# Mutating a minibinder against Clostridium NADH pyrophosphatase

The target is NADH pyrophosphatase from Clostridium.

Target sequence: MSNPLYVINVEAAIYREDKYLIIRRSEKEEHAPGVLSLVGGKVEEKIAENNVLENSLKREILEEVGIEVSNAFHYIESNSFVSDKGYMVVNIGFLCKYESGEPKCVSKDEVSEVHWMSYDEILSNPKAPSWLKASLKKAESVRLRVEKTI

Starting binder sequence: SNMTPAEKAKEAARLRKHIAETQEKLQADLRELAAGRDGDLERMKRQARIRQYTEYLGFLRENLALVQQ

Predicted complex (target, then binder):
Amino acid sequence: MSNPLYVINVEAAIYREDKYLIIRRSEKEEHAPGVLSLVGGKVEEKIAENNVLENSLKREILEEVGIEVSNAFHYIESNSFVSDKGYMVVNIGFLCKYESGEPKCVSKDEVSEVHWMSYDEILSNPKAPSWLKASLKKAESVRLRVEKTI
Amino acid sequence: SNMTPAEKAKEAARLRKHIAETQEKLQADLRELAAGRDGDLERMKRQARIRQYTEYLGFLRENLALVQQ
């Protein structure tokens, strides 16, 4: 009987002006292949490190889509789910401001498409699952507060 | 629709494959739940996963219906 362990996942709602960077998961992904999602990944191989969530997420963003984001990470949500393999996952989402680089599919085994999409475009896209729409609703609220766009 | 017939057929095949795979996982979990062999924590995890597969199947089936329009 295994002792319960948790896996920490981090995700980024990366924005540039009023648009979010949305990826399409590769068909090779174990979870939800070919589905629109946020950039993110597991927190792995960290030893006595500060800011482990933010540092992991910056690294995932660079490795998956090849861009840099600001050092200001704004929490938007956390949730949990059970993986296909039966371990528990805690997912933590951040709002991240785009700084530089041209988004691209750095690893085609992980990301097959990248798109800048507004909140309204995401809400009307049938390829965007309900959980992505829910995450972006929270991200949009935080973005408007942080940017004082009105 | 913005898709050609060939593009629609390829997308429908992709969706059917993922539906079939997810349905198999769901059915396996339903069988294990009914067997009653889980302890409390394992049962709760299985029930959560059943809900997750059910939601994902709903999403996949909705998309398949749209492609076939």
């Amino acid at each position: 009987m295994s002792n319960p362990l948790y896996v920490i996942n981090v995700e980024a709602a990366i924005y540039r002006e009023d648009k979010y960077l949305i990826i399409r998961r590769s068909e090779k992904e174990e979870h939800a292949p070919g589905v629109l999602s946020l950039v993110g990944g597991k927190v792995e191989e960290k030893i006595a490190e500060n800011n482990v969530l933010e540092n992991s997420l910056k690294r995932e963003i660079l490795e998956e889509v090849g861009i840099e984001v600001s050092n200001a990470f704004h929490y938007i949500e956390s949730n949990s789910f059970v993986s296909d393999k039966g371990y528990m996952v805690v997912n933590i989402g951040f709002l991240c401001k785009y700084e530089s680089g041209e988004p691209k599919c750095v690893s085609k085994d992980e990301v097959s498409e990248v798109h800048w999409m507004s909140y309204d475009e995401i809400l009307s896209n049938p390829k965007a699952p309900s959980w992505l729409k829910a995450s972006l609703k929270k991200a949009e609220s935080v973005r408007l507060r942080v940017e004082k766009t009105i | 629709s913005n898709m050609t017939p060939a593009e629609k057929a390829k997308e429908a095949a992709r969706l059917r494959k993922h539906i079939a795979e997810t349905q198999e996982k769901l059915q396996a979990d339903l069988r294990e739940l009914a067997a009653g062999r889980d302890g409390d924590l394992e049962r709760m995890k299985r029930q959560a996963r059943i809900r997750q597969y059910t939601e994902y199947l709903g999403f996949l089936r909705e998309n398949l219906a749209l492609v076939q329009q």

Every structure and outcome here is a computed prediction, and none rests on a binding measurement.

## Contacts near the target's Asp84, Pro33 and Trp131

Step 1 mutates the binder's Arg49 to Asn, and predicted binding is sharply reduced relative to the starting design, which serves as the reference. Arg49, on the binder's second helix, only grazes the target's Val82, Ser83, Asp84 and Gly86, yet with Asn the binder has no reliable placement. Such light contacts do not explain the loss, though a long, positive side chain may suit the surroundings of the acidic Asp84.

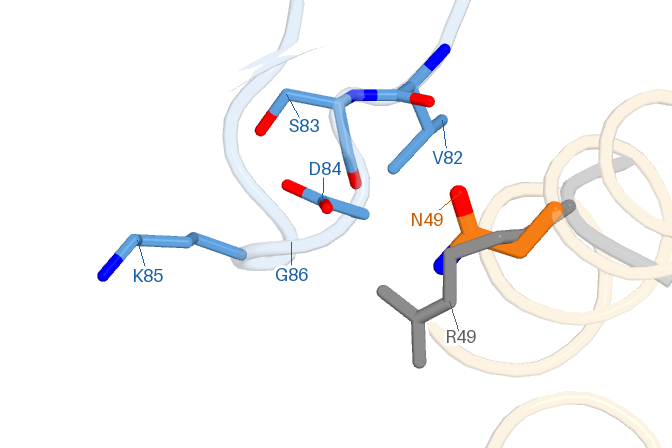
Arg49 to Asn near target Val82 to Gly86, with the old side chain gray, the new one orange and target residues blue. Each close-up shows one of several predicted models, with close polar atoms joined by dashes; a bond that most other predictions lack is treated as absent in the text.

In step 2, His18 to Gln, on the first helix, makes the modelled interaction much weaker. In the reference, His18 hydrogen-bonds to the target's Glu27 and rests against Pro33. Gln can also donate a hydrogen bond but has no ring to lay against a proline. The variant's position is too uncertain to show whether that difference is responsible.

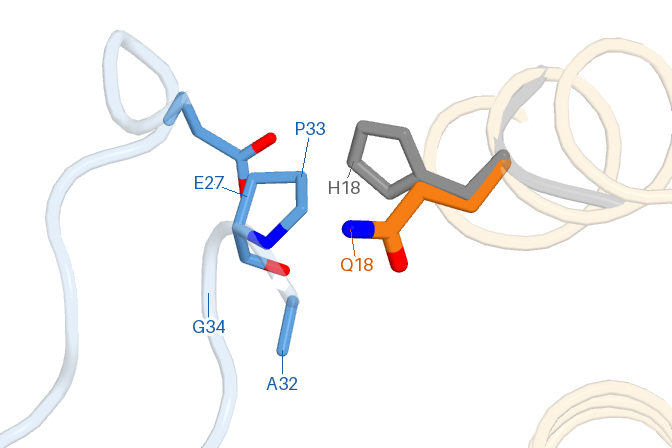
His18 to Gln, laid onto the earlier design's pose, with target Glu27, Ala32, Pro33 and Gly34.

Step 3, Tyr56 to Leu, is expected to hurt badly. From the second helix, Tyr56 lies against the target's Ala32 and Trp131, and with Leu no dependable complex emerges. Leu is hydrophobic but shorter and branched, so it probably cannot span the two residues as a flat aromatic ring does.

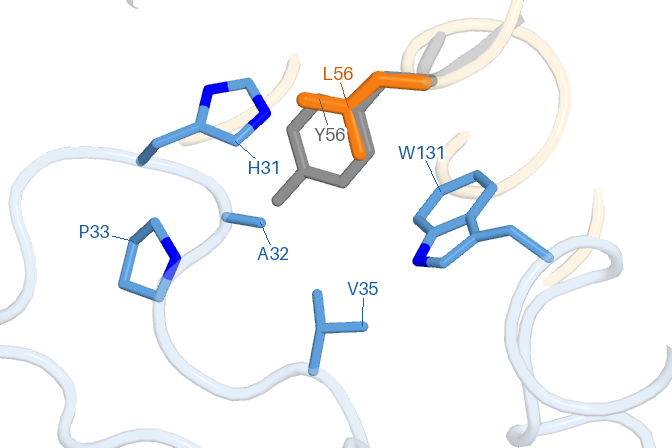
Tyr56 to Leu among target Ala32, Pro33, Val35 and Trp131.

## Polar side chains facing Asp84 and Ser130

Step 4 changes Lys25 to Leu, which is predicted to be very harmful. Lys25 reaches from the first helix to form a salt bridge with the target's Asp84. Leu offers that carboxylate neither a charge nor a hydrogen bond, and the binder's placement becomes uncertain.

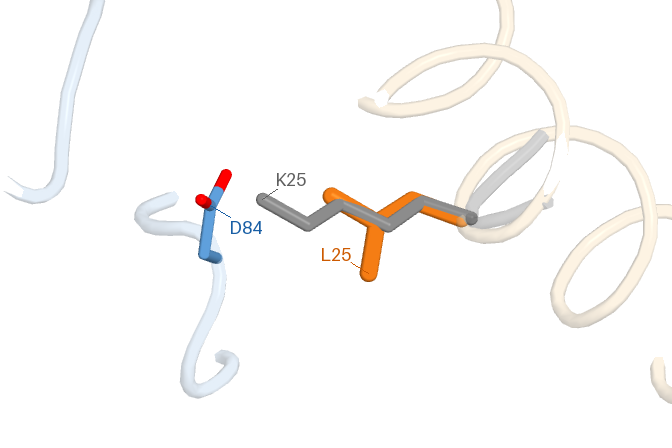
Lys25 to Leu, laid onto the earlier design's pose, with target Asp84.

With Lys25 to Tyr in step 5, the design underperforms the reference in silico by a wide margin. Tyr has length and a hydroxyl that could in principle bond to Asp84, but it is rigid and neutral. No trustworthy binding arrangement appears, suggesting that reach alone does not replace the salt bridge.

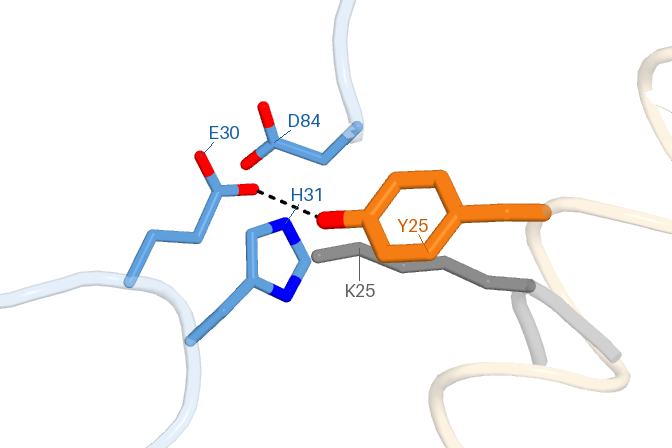
Lys25 to Tyr near target Glu30, His31 and Asp84.

Step 6 tries Lys25 to Gln, and predicted binding is greatly reduced. Gln is flexible and polar like Lys, but shorter and uncharged, and the model cannot settle on a position for the binder. In this reference, Asp84 appears to need more than a neutral hydrogen-bond donor.

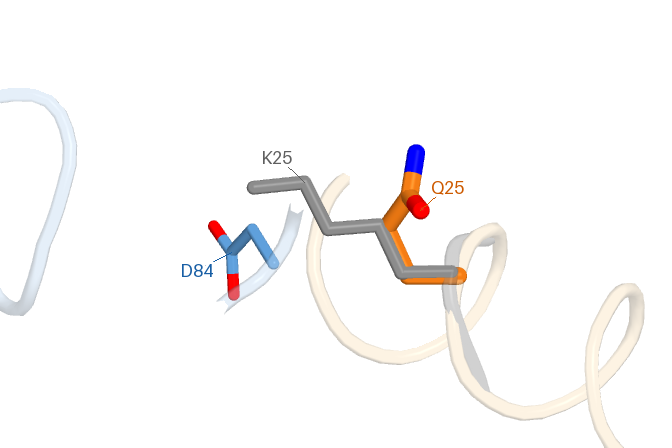
Lys25 to Gln, laid onto the earlier design's pose, with target Asp84.

In step 7, Glu55 to Leu leaves the modelled interaction far weaker. Glu55, on the second helix, hydrogen-bonds to the target's Ser130 and leans on Trp131, both in a target helix. Leu might seem a natural neighbor for tryptophan, but it gives up the polar, charged tip, and the variant has no convincing fit to the target.

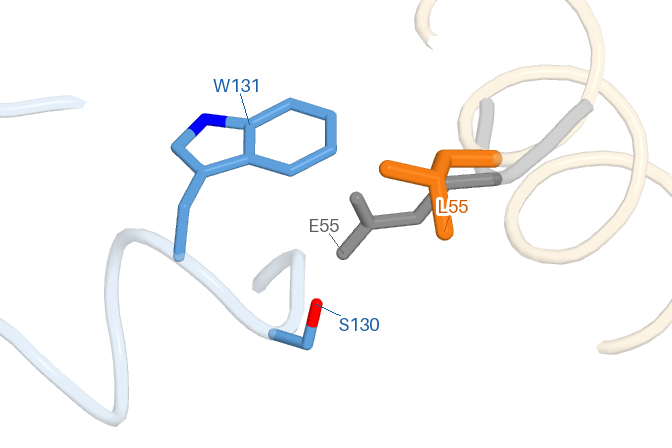
Glu55 to Leu beside target Ser130 and Trp131.

Step 8, Lys25 to Arg, is expected to hurt, though less than the preceding mutations at this position. Arg keeps the salt bridge with Asp84, while a separate one between the binder's Glu11 and the target's Arg24 disappears. Keeping the charge probably limits the damage, but the bulkier guanidinium group may seat the first helix differently.

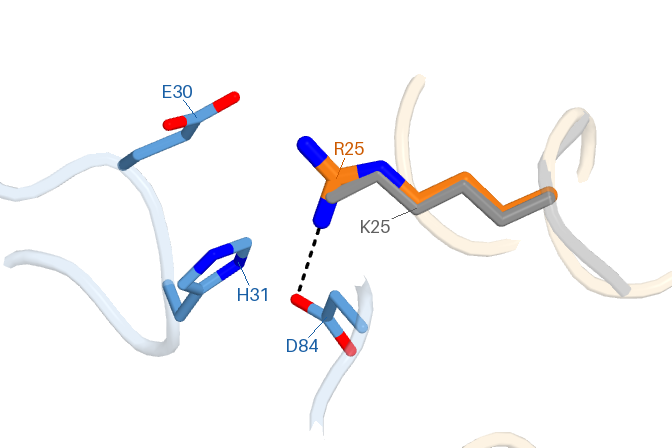
Lys25 to Arg near target Glu30, His31 and Asp84.

Step 9 takes Arg49 to Tyr and is predicted to be severely harmful. The light contact with the target's stretch from Val82 to Gly86 gives way to a complex that cannot be modelled reliably. A small amide and a large ring have both fallen short here, which points to the charge or flexible reach of Arg rather than simple bulk.

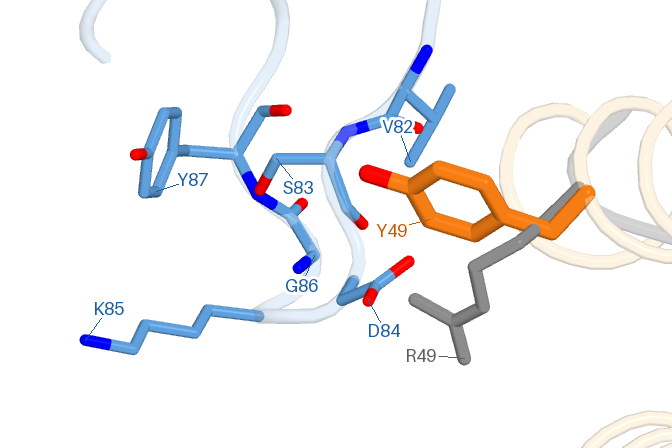
Arg49 to Tyr, laid onto the earlier design's pose, with target Val82 to Tyr87.

In step 10, Glu55 to Gln heavily underperforms in silico. Gln has nearly the shape of Glu and could in principle still bond to Ser130 and touch Trp131, yet the binder finds no well-defined position. Leu and Gln both remove the negative charge, so the carboxylate seems to matter, although the contacts show no positive partner for it on the target.

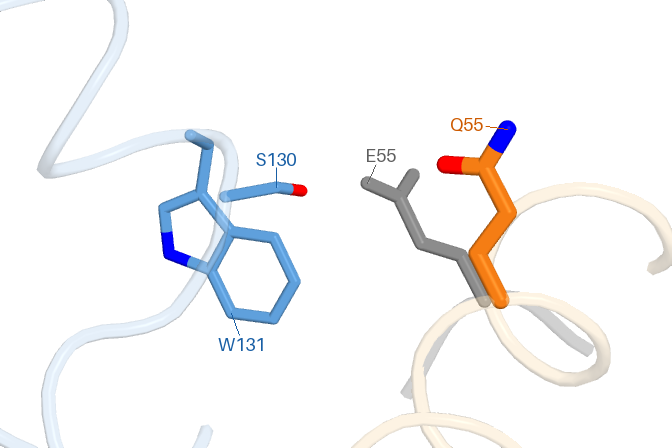
Glu55 to Gln, laid onto the earlier design's pose, with target Ser130 and Trp131.

## Along the binder's second helix

Step 11 mutates Met44 to Arg, and predicted binding is improved. Neither side chain keeps up any contact with the target, so the contacts do not explain the gain. Arg is better suited to water than Met and favors helices, so an indirect effect on the binder's own structure is possible. The Arg44 design becomes the reference.

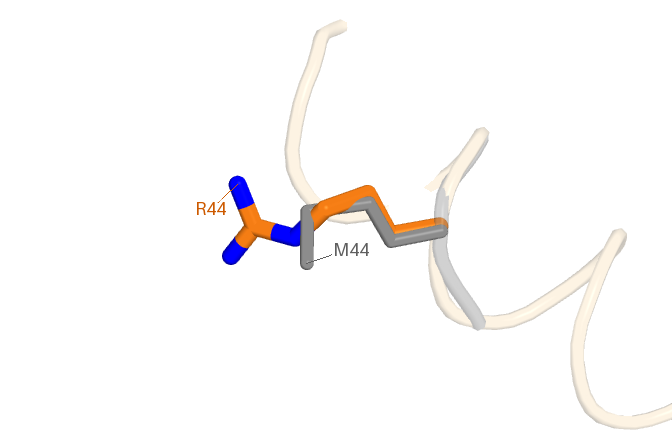
Met44 to Arg, with no target residue close enough to be drawn.

In step 12, Lys45 to Phe makes the modelled interaction much weaker. Lys45 lays its chain across the target's strand residues Val82 and Met88 and hydrogen-bonds to the backbone of Gly86. Phe keeps the nonpolar contacts but cannot make that bond. The site seems to need both a hydrocarbon stem and a donor at its end, so Lys stays.

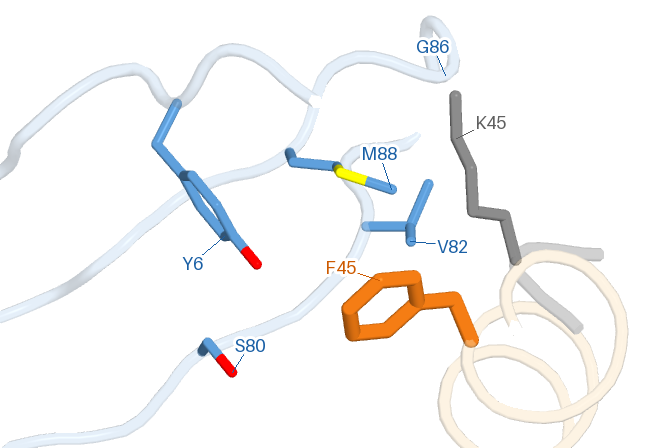
Lys45 to Phe near target Val82, Gly86 and Met88.

Step 13, Asn63 to Gln, is predicted to be helpful. Both amides hydrogen-bond to the backbone of the target's Pro126, so the differences lie elsewhere. The binder's Lys25 now nestles against Asp84 and its Phe59 reaches Trp131, while its Leu66 leaves Pro126. The extra methylene may let the helix settle more favorably without giving up the bond. Gln63 joins Arg44 in the new reference.

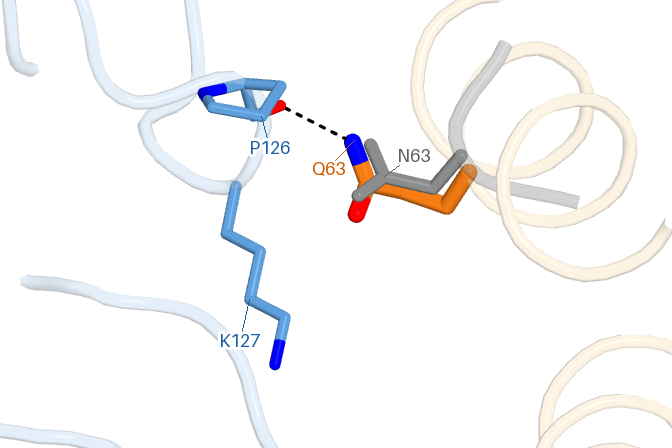
Asn63 to Gln beside target Pro126 and Lys127.

## The first helix and the target's acidic loops

Step 14 changes Lys25 to Met, and predicted binding is reduced. Met resembles the Lys chain without its charge, and it only brushes Asp84, with no salt bridge. The binder's His18 also loses its hydrogen bond to Glu27. Regaining the Glu11 salt bridge to target Arg24 and the Leu66 contact with target Pro126 does not compensate. The loss is milder than with Leu, Tyr or Gln, but the reference has changed, so Met is not necessarily the better substitute.

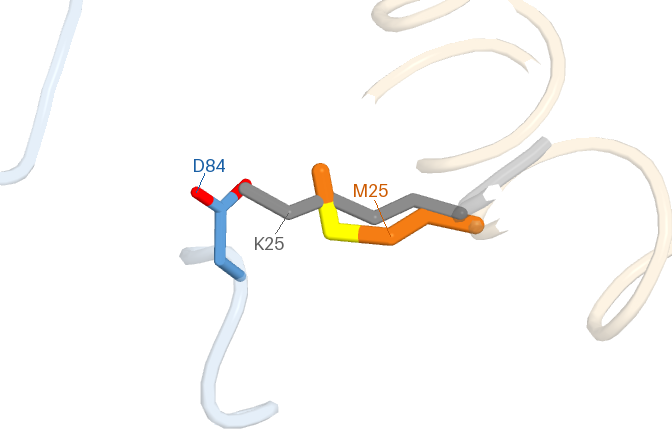
Lys25 to Met beside target Asp84.

In step 15, Arg14 to Tyr underperforms the reference in silico. Arg14 lies along the target's Glu27 and forms a salt bridge with it, despite being near the positive Arg24. Tyr still touches Glu27 and gains a hydrogen bond to the Pro33 backbone, but the salt bridge goes, as does the bond from His18 to Glu27. The binder's Glu11 pairs with Arg24 but also approaches the like-charged Glu27, and Leu66 returns to Pro126. Leaving Glu27 without its polar partners probably outweighs the gains.

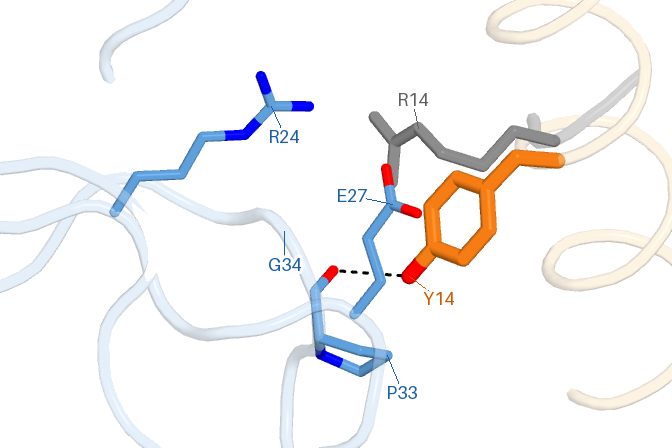
Arg14 to Tyr among target Arg24, Glu27, Pro33 and Gly34.

## Contacts around the target's Pro129, Pro33 and Phe81

Step 16, Phe59 to Met, is expected to hurt considerably. From the second helix, Phe59 fits against the target's Val35, Lys127, Pro129 and Trp131, and with Met the model no longer places the binder with any certainty. A slim, flexible chain probably cannot cover this broad, largely nonpolar patch as a ring can.

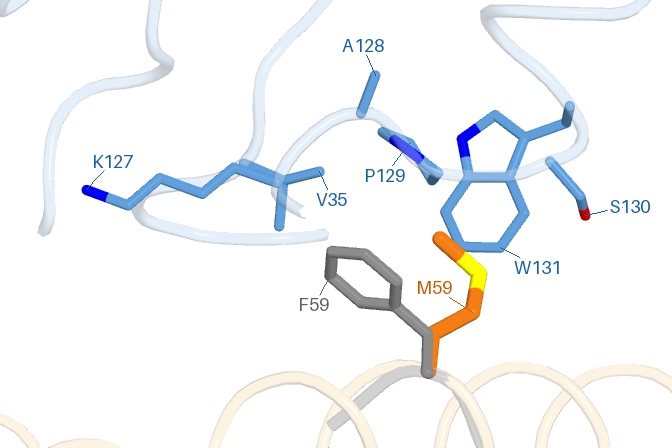
Phe59 to Met, laid onto the earlier design's pose, with target Val35, Lys127, Pro129 and Trp131.

Step 17 repeats His18 to Gln, now alongside Arg44 and Gln63, and predicted binding is essentially unchanged. Gln keeps the contact with Pro33 but not the hydrogen bond to Glu27. Elsewhere, the binder's Tyr53 eases away from Asp84, Glu11 nears the like-charged Glu27, and Leu66 touches Pro126. The mutation that was so costly in step 2 is tolerated here, perhaps because the rest of the interface is more secure. With no clear gain, the reference keeps His18.

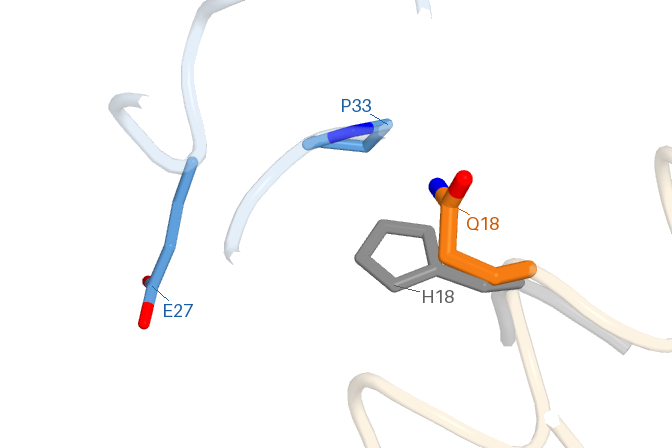
His18 to Gln beside target Glu27 and Pro33.

In step 18, Gln52 to Tyr is predicted to be highly harmful. Gln52 extends from the second helix to a target strand, where it sits against Phe81 and hydrogen-bonds to the Val82 backbone. With Tyr, no credible complex is found. Although a ring could suit Phe81, it is probably too bulky here and puts its polar group in the wrong place for the backbone bond.

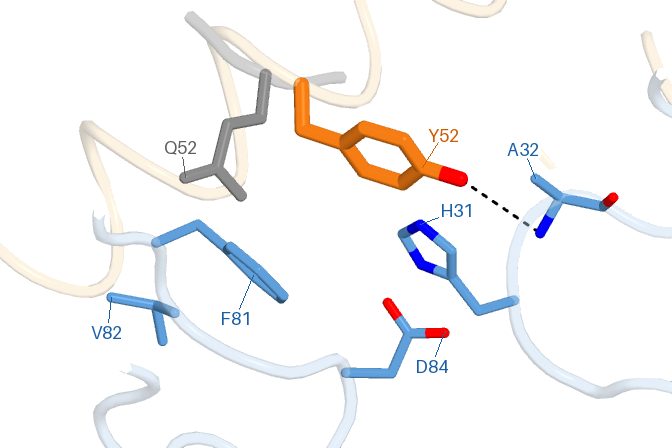
Gln52 to Tyr near target Ala32, Phe81, Val82 and Asp84.

Step 19, Phe59 to Tyr, is predicted to be harmless, performing about as well as the reference. The ring retains its contacts with Val35, Lys127, Pro129 and Trp131, and the variant adds a hydrogen bond to the Lys127 backbone. That bond may only repay the cost of taking a hydroxyl out of water. Together with the Met result, this suggests that the ring is what counts. Phe59 is retained.

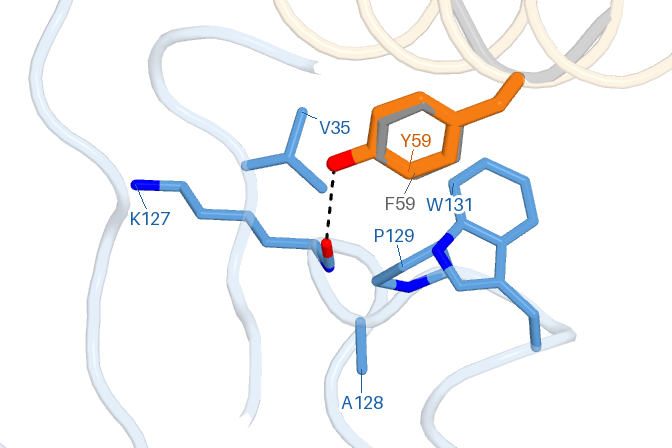
Phe59 to Tyr among target Val35, Lys127, Pro129 and Trp131.

## The resulting design

The best design is the reference from step 13, carrying Met44 to Arg and Asn63 to Gln. It far outperforms the starting design in silico, and its interface is predicted with confidence.

Final binder sequence: SNMTPAEKAKEAARLRKHIAETQEKLQADLRELAAGRDGDLERRKRQARIRQYTEYLGFLREQLALVQQ

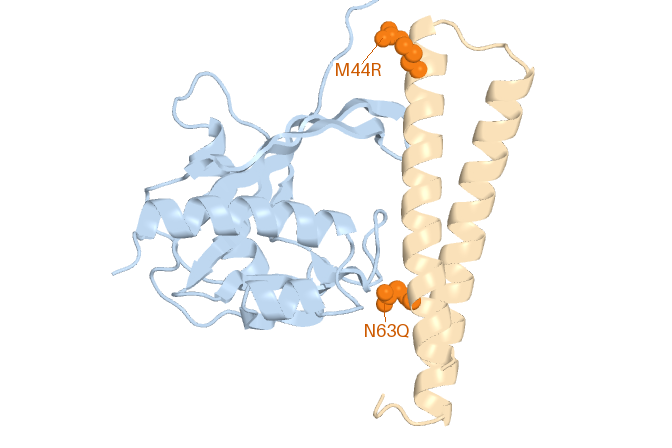
The whole final complex, with the target pale blue, the binder pale orange and the side chains that differ from the start as orange spheres.

## What this target wants from a binder

The predictions favor aromatic rings on the second helix against the target's nonpolar surface: Tyr56 beside Ala32 and Trp131, and Phe or Tyr at position 59 over Val35, Lys127, Pro129 and Trp131. They also prefer Glu55 beside Trp131 to a neutral residue, even though its hydrogen bond to Ser130 is absent from the final model.

Opposite the target's acidic loop residues, they favor positive side chains: Arg14 for Glu27, and Lys25, in preference even to Arg, for Asp84. The binder's Tyr53 also hydrogen-bonds to Asp84 but was never varied. His is the safer choice at position 18, since Gln is tolerated only in the improved design.

Along the target's exposed backbone, the models favor long, flexible polar side chains. Lys45 bonds to Gly86, Gln52 to Val82 and Gln63 to Pro126. Arg49, which looks marginal at the start, bonds to Ser83 and Asp84 in the final model. Away from the contacts, Arg is preferred to Met at position 44, for reasons that remain unclear.

The changes the predictions advise against are removing the charge at binder position 14, 25, 49 or 55, replacing the ring at 56 or 59 with an aliphatic chain, and putting a ring in place of the backbone-bonding side chain at 45 or 52.